# A helical minibinder against beta-phosphoglucomutase

A tyrosine on a surface helix is the landmark of this site on beta-phosphoglucomutase from Saccharospirillaceae. A 74-residue minibinder gathers side chains from its second and third helices around that ring. All structures and binding effects described here come from computation, and none from laboratory measurement.

Target sequence: MIDFSAYKAAIFDLDGVITDTAPFHFKAWKKLADELGIRFTEEDNEQLKGVDRMESLERLLALGEHRYSDEEKQAMAADKNAYYQQLIEQLTAEDILPGVMPLLDQLAKNSVKLAIASASRNARTILNGLQLTDRFDYIADPTYARSKPAPDIFLYAAYGVKVHPTQCIAFEDSIAGLQAIKDCSMFAVSVGHDDLRRYSDAHVHRLDELLT

Starting binder: MTEEEVKKEILKRLYEVTGDEKEAEKIYKEEFDKSIEFYKKVMEEGDEEFAEIVYESLQKRVKKEVKKLKEKKK

This is the structural model for those sequences.
């Protein structure tokens, strides 16, 4: 049982913690892969968690045999993102993962600041669809952050709410994200598969497990 | 410490392992440059206590990178 009164801020990754966007990412990448004749599986997509869009494209293209110019890659990434943006427009408050709302309510009742530390440039669009934007005191801007496992985005989130990292609890569903949290000395809660446990200070399969 | 002093410290430690200024600068640009820009911003805003936290995080990351580079040479 985690004592949330011990923390002044809670910092959340978006994908896999607040909502599940993995199927939307998979559908968008799969569409591109099919157009290119590349076999792309859900397991391939799992390897892209926490990876920025251009590096994700490079990994997808590496499954095929053709090389593409930088201009072609930029167009592919833009097309994937445009389709992904269309898909996430379908998000509603019903897409919030179990346990998120009661956890946010409990944290707010304890005066814990709430922040988002997402690598996604679409984070604000997703939060708007979920009707959660006003629940967070700060949404960290990924523009100048190095990708996880670098701690940048978590440090930016902590600074945005003016709370020292050692007084932060942070939630992640990826190894890279958990490494980022630990690198800036936050308390790390892993969400998902048991394999994540070794990278965190506490582990749950779903956030509603924290409310018992 | 100023951001320039921290940058010089990191480059020195990277050079001591790589033996190559261009490689040390490449690693710095890839792994530390943005974090130093953040450190500078925190220092310019006068938040010395938060700046120390960022500095300590940078020191941990330099130590990990140096260890990684030493293992690569084995």
């Amino acid at each position: 049982m985690i004592d949330f009164s011990a923390y002044k801020a809670a910092i959340f990754d978006l994908d896999g913690v607040i909502t599940d966007t993995a199927p939307f990412h998979f559908k968008a990448w799969k569409k591109l892969a099919d157009e290119l004749g590349i076999r792309f599986t859900e397991e391939d997509n799992e390897q892209l968690k926490g990876v920025d869009r251009m590096e994700s494209l490079e990994r997808l293209l590496a499954l095929g045999e053709h090389r593409y110019s930088d201009e072609e890659k930029q167009a592919m990434a833009a097309d994937k993102n445009a389709y992904y943006q269309q898909l996430i427009e379908q998000l509603t408050a019903e897409d919030i993962l179990p346990g998120v709302m009661p956890l946010l309510d409990q944290l707010a009742k304890n005066s814990v600041k709430l922040a988002i530390a997402s690598a996604s440039r679409n984070a604000r669009t997703i939060l708007n669809g979920l009707q959660l934007t006003d629940r967070f005191d700060y949404i960290a801007d990924p523009t100048y952050a190095r990708s996880k496992p670098a701690p940048d985005i978590f440090l930016y989130a902590a600074y945005g709410v003016k709370v020292h990292p050692t007084q932060c609890i942070a939630f992640e569903d990826s190894i890279a994200g958990l490494q980022a949290i630990k690198d800036c000395s936050m308390f790390a809660v892993s969400v998902g598969h048991d394999d994540l446990r070794r990278y965190s200070d506490a582990h749950v399969h779903r956030l509603d497990e924290l409310l018992t | 410490m100023t951001e320039e002093e921290v940058k010089k410290e990191i480059l020195k430690r990277l050079y001591e392992v790589t033996g190559d200024e261009k490689e040390a600068e490449k690693i710095y640009k890839e792994e530390f440059d943005k974090s130093i820009e953040f450190y500078k911003k925190v220092m310019e805003e006068g938040d010395e206590e938060f700046a120390e936290i960022v500095y300590e995080s940078l020191q941990k990351r330099v130590k990990k990178e140096v260890k990684k580079l030493k293992e690569k040479k084995k």

The landmark is the target's Tyr159, which shares its helix with Asp152, Leu155 and Tyr156. Each candidate is compared with the template, the best design up to that point, and all substitutions are in the binder.

## K34P

Lys34, in the binder's second helix, rests against the target's Tyr144. Proline leaves predicted binding about the same, and the template stays. The ring touches both Tyr144 and Arg146, which may offset proline's usual cost in a helix.

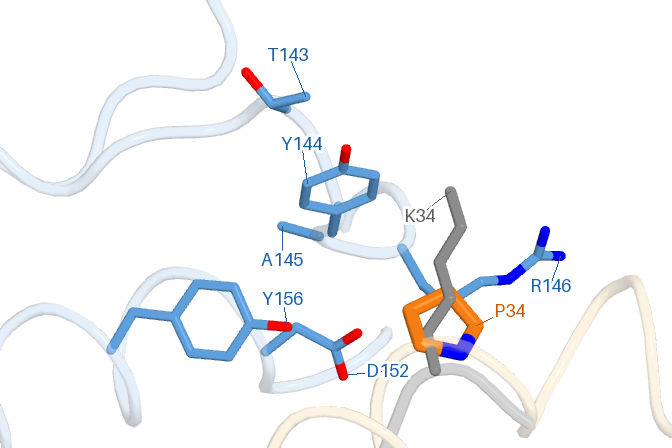
K34P beside target Tyr144 and Arg146, with the old side chain gray, the new one orange and target residues blue. In every panel, a dashed line is a polar contact in that particular model; the text counts only contacts that most of the models share.

## K64E

Lys64, in the third helix, forms a salt bridge with the target's Asp183. Reversing the charge makes no appreciable difference to the score, and lysine is retained. Glutamate now sits near a like charge, so the original bridge probably contributes little.

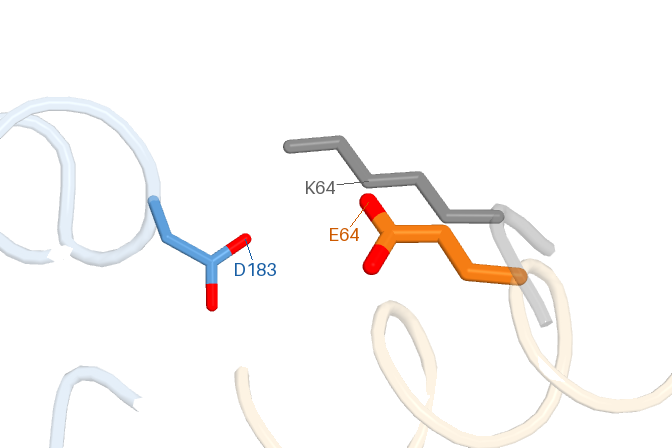
K64E near target Asp183.

## I36V

Ile36, in the second helix, has no steady contact with the target. Valine is predicted to boost binding greatly, and this candidate becomes the template.

Val36 makes no steady contact either. The hydrogen bond involving backbone at target Arg146 passes from binder Glu31 to Glu30, while Glu45 loses its salt bridge to target Lys162 and Phe50 leaves target Pro165. These changes do not explain the gain, though a smaller side chain might let the helices settle differently.

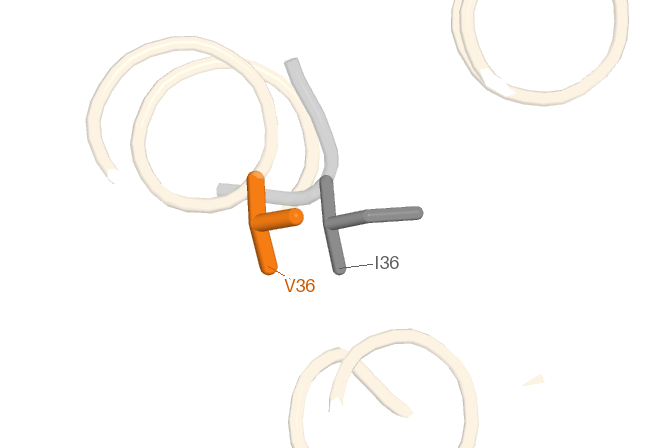
I36V, with no target residue close enough to draw.

## F38V

Phe38, in the second helix, lies across the target's Leu155, Tyr156 and Tyr159. The predicted effect of valine is strongly negative, and the candidate is dropped. It has no reliable docked position, perhaps because a short, beta-branched side chain cannot reach the target helix.

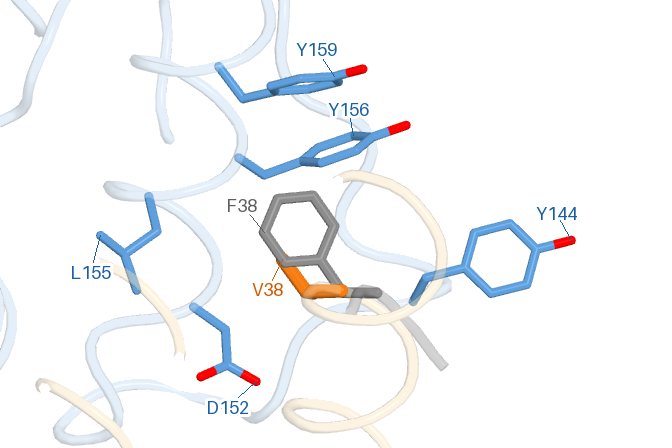
F38V near target Leu155, Tyr156 and Tyr159.

## E31Y and V42E

In the second helix, Glu31 pairs with the target's Arg146 and Val42 touches its Tyr159. Together the substitutions are predicted to destabilize the complex, so neither is kept.

The binder shifts, with Tyr31 against Arg146 and Glu42 forming a salt bridge to target Lys162. Despite other new contacts, including a restored Glu45 bridge to Lys162, it loses the hydrogen bonds from Glu30 to Arg146 and from Ser35 to target Asp152. The new pose seems a poor trade, but neither substitution can be blamed alone.

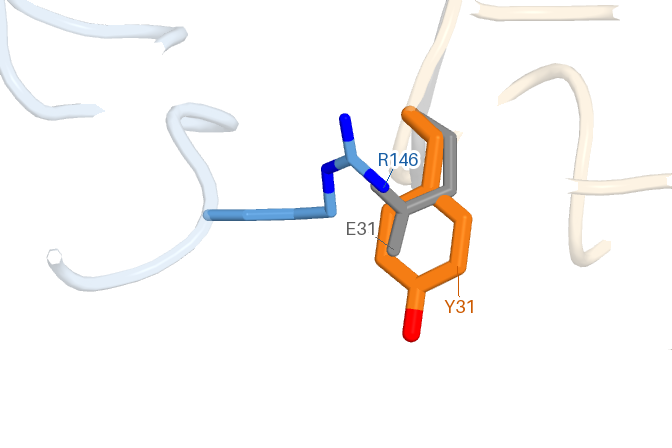
E31Y beside target Arg146, with the old binder laid onto the new pose.

## F38L

The template's Phe38 still spans target Leu155, Tyr156 and Tyr159. With leucine there, the candidate is far superior by the score and takes over as the template.

Leu38 sits against target Asp152 and Tyr156. Binder Lys41 now reaches Tyr156 and Phe50 regains Pro165, although Lys34 approaches the like charge of target Arg121. Leucine plausibly offers the reach that valine lacks, while letting its neighbors seat better than phenylalanine does.

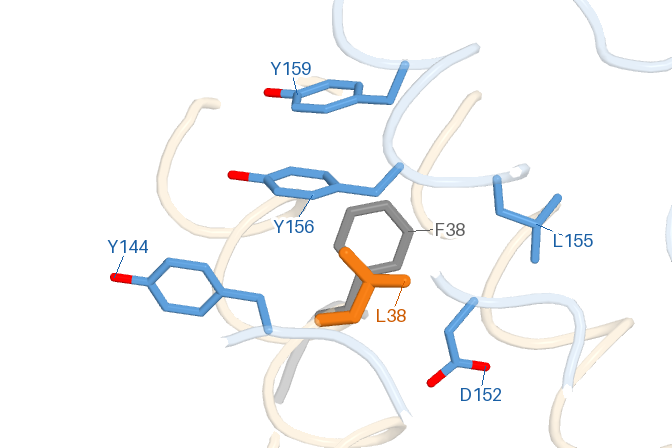
F38L among target Asp152, Leu155, Tyr156 and Tyr159.

## K34R and K41E

Lys34 now contacts the target's Ala145 and Arg146, and Lys41, further along the second helix, lies against its Tyr144 and Tyr156. This pair is predicted to diminish binding sharply and is discarded.

The model cannot place the binder with confidence. Arginine may crowd the loop, or glutamate may suit the tyrosines less than lysine's long, positively tipped chain; the two effects cannot be separated.

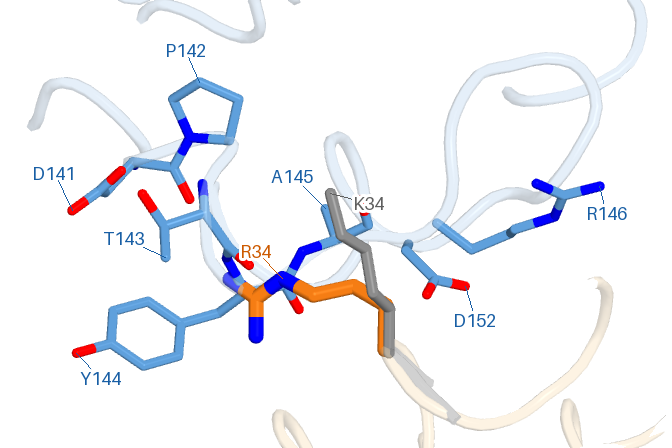
K34R near target Tyr144, Ala145 and Arg146, with the variant laid onto the earlier design's pose.

## S57A

Ser57, in the third helix, only grazes the target's Pro151 and Leu155. The predicted effect of alanine is neutral, and serine stays. Ala57 makes the same marginal contact, while binder Phe50 picks up Leu155. The hydroxyl appears dispensable.

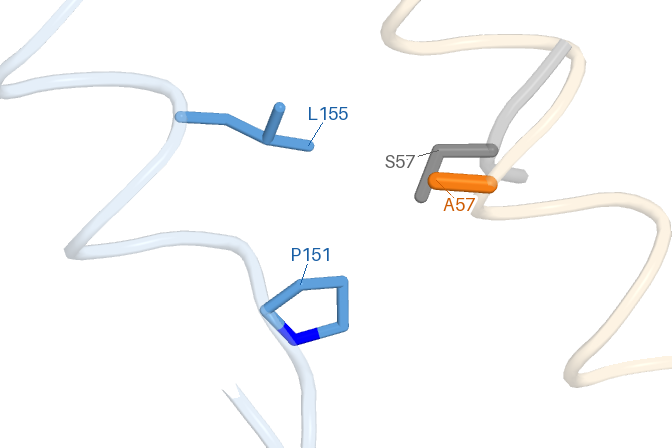
S57A near target Pro151 and Leu155.

## E30K

Glu30, in the second helix, has a backbone hydrogen bond with the target's Arg146. Lysine scores about level with the template and is not adopted. The bond survives, as expected if it does not depend on the binder's side chain.

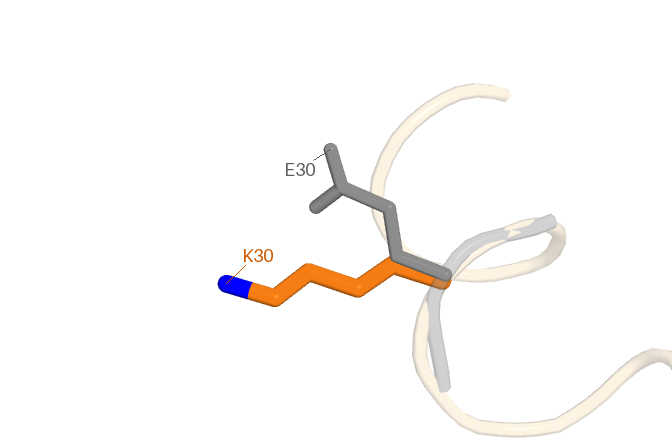
E30K, with no target residue close enough to draw.

## V66A

Val66, in the third helix, makes no lasting contact with the target. Predicted stability is essentially unchanged with alanine, so the template stands. Ala66 also stays clear of the target. Binder Phe50 gains Leu155 and Lys34 leaves Arg121, apparently to little effect.

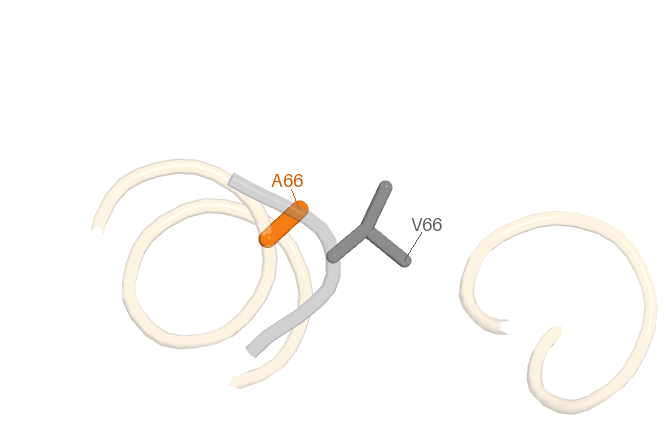
V66A, with no target residue close enough to draw.

## K41E and E45D

Lys41 rests on the target's Tyr144 and Tyr156, while Glu45, also in the second helix, touches and hydrogen-bonds to its Tyr159. The candidate is inferior by the score and is set aside.

Asp45 preserves both interactions with Tyr159, but Glu41 only brushes Tyr156. Among other rearrangements, binder Asp47 loses a salt bridge to target Lys162, and Lys34 trades Ala145 for a hydrogen bond to the backbone of target Thr143. Reduced cover of the tyrosines is a plausible cause, though the shorter Asp45 may contribute.

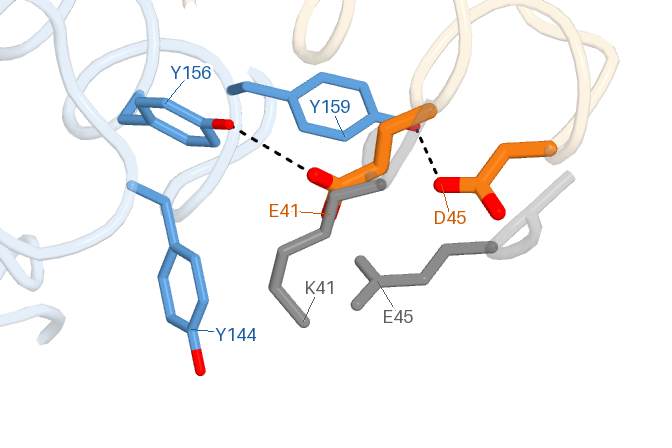
K41E and E45D beside target Tyr144, Tyr156 and Tyr159.

## F50M

Phe50, in the third helix, nestles among the target's Ala158, Tyr159 and Pro165. Methionine is predicted to destabilize the complex severely, and phenylalanine remains. Met50 keeps only Tyr159, suggesting that a flexible chain cannot cover this patch as a broad, rigid ring does.

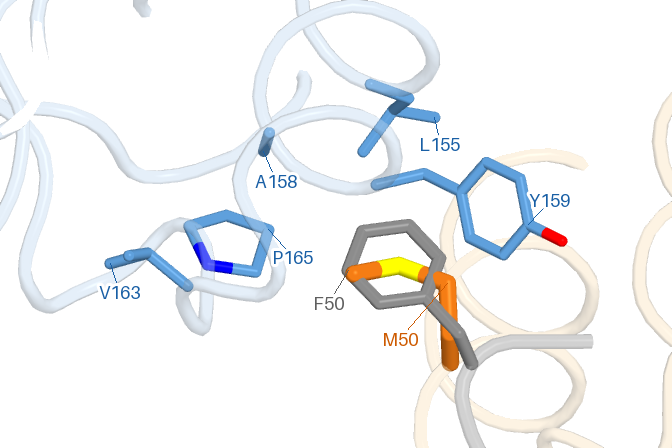
F50M near target Ala158, Tyr159 and Pro165.

## L38F and K41E

Leu38 contacts the target's Asp152 and Tyr156, and Lys41 its Tyr144 and Tyr156. The combined predicted effect is heavily negative, and both substitutions are rejected.

Phe38 returns to Leu155, Tyr156 and Tyr159, Glu41 has no steady partner, and binder Lys34 loses Ala145. The earlier comparison at position 38 suggests that phenylalanine explains at least part of the loss. Every candidate with K41E is predicted to bind less well, but none tests it alone.

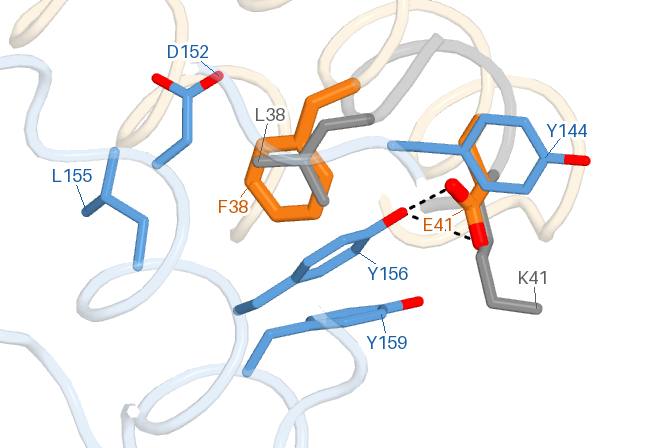
L38F and K41E near target Tyr144, Asp152, Leu155, Tyr156 and Tyr159.

## E37K and L58I

Neither Glu37, in the second helix, nor Leu58, in the third, steadily touches the target. The pair is predicted to stabilize the complex and is carried into the template.

Both new residues also lack steady target contacts. Binder Phe50 adds Leu155 and Lys34 moves away from Arg121, but V66A brings the same changes without benefit. The contacts therefore leave the gain unexplained, and neither substitution earns individual credit.

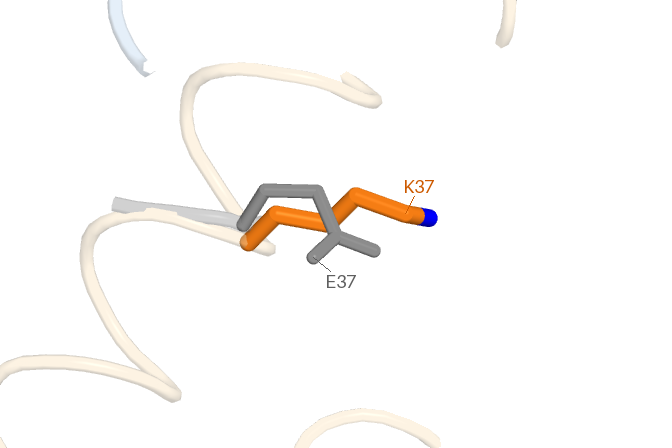
E37K, with no target residue close enough to draw.

## S35N and I53T

Ser35, in the second helix, hydrogen-bonds to the target's Asp152, and Ile53, in the third, leans on its His164 and Pro165. Predicted binding is greatly diminished by the pair, which is not kept.

No dependable binding arrangement emerges. Asparagine may be too long for serine's hydrogen-bond geometry, and threonine offers less nonpolar surface than isoleucine; either or both could be responsible.

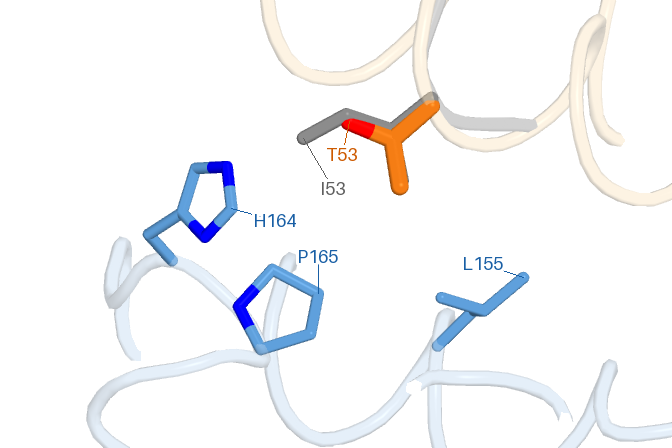
I53T near target Leu155, His164 and Pro165, with the variant laid onto the earlier design's pose.

## The resulting design

The best design carries I36V, E37K, F38L and L58I. It is far superior to the start by the score, and its interface is predicted with confidence.

Final binder: MTEEEVKKEILKRLYEVTGDEKEAEKIYKEEFDKSVKLYKKVMEEGDEEFAEIVYESIQKRVKKEVKKLKEKKK

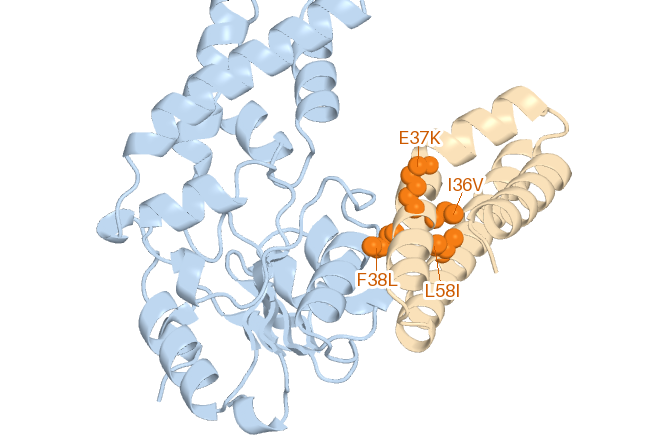
The whole final complex, with the target pale blue, the binder pale orange and side chains that differ from the start as orange spheres.

## What this target wants

The predictions favor nonpolar side chains fitted closely to the target helix that bears Tyr159. The clearest preferences are leucine at binder position 38, against Asp152 and Tyr156, and phenylalanine at 50, across Leu155, Ala158, Tyr159 and Pro165. Valine or phenylalanine at 38 and methionine at 50 are best avoided.

Evidence from paired substitutions more tentatively favors keeping the binder's Lys41 on Tyr144 and Tyr156, Val42 and Glu45 on Tyr159, Ile53 on His164 and Pro165, Ser35 bonded to Asp152, and Glu31 paired with Arg146. Glutamate at 41 warrants particular caution. Binder Asp47 on Tyr159 and the Arg61 salt bridge to Asp152 persist from the start but are untested.

Positions 30, 57, 64 and 66 tolerate the substitutions tried, and 34 accepts proline, though arginine there remains suspect. Away from the contact surface, the predictions favor Val36 and the combination of Lys37 with Ile58, so residues that do not touch the target also deserve attention.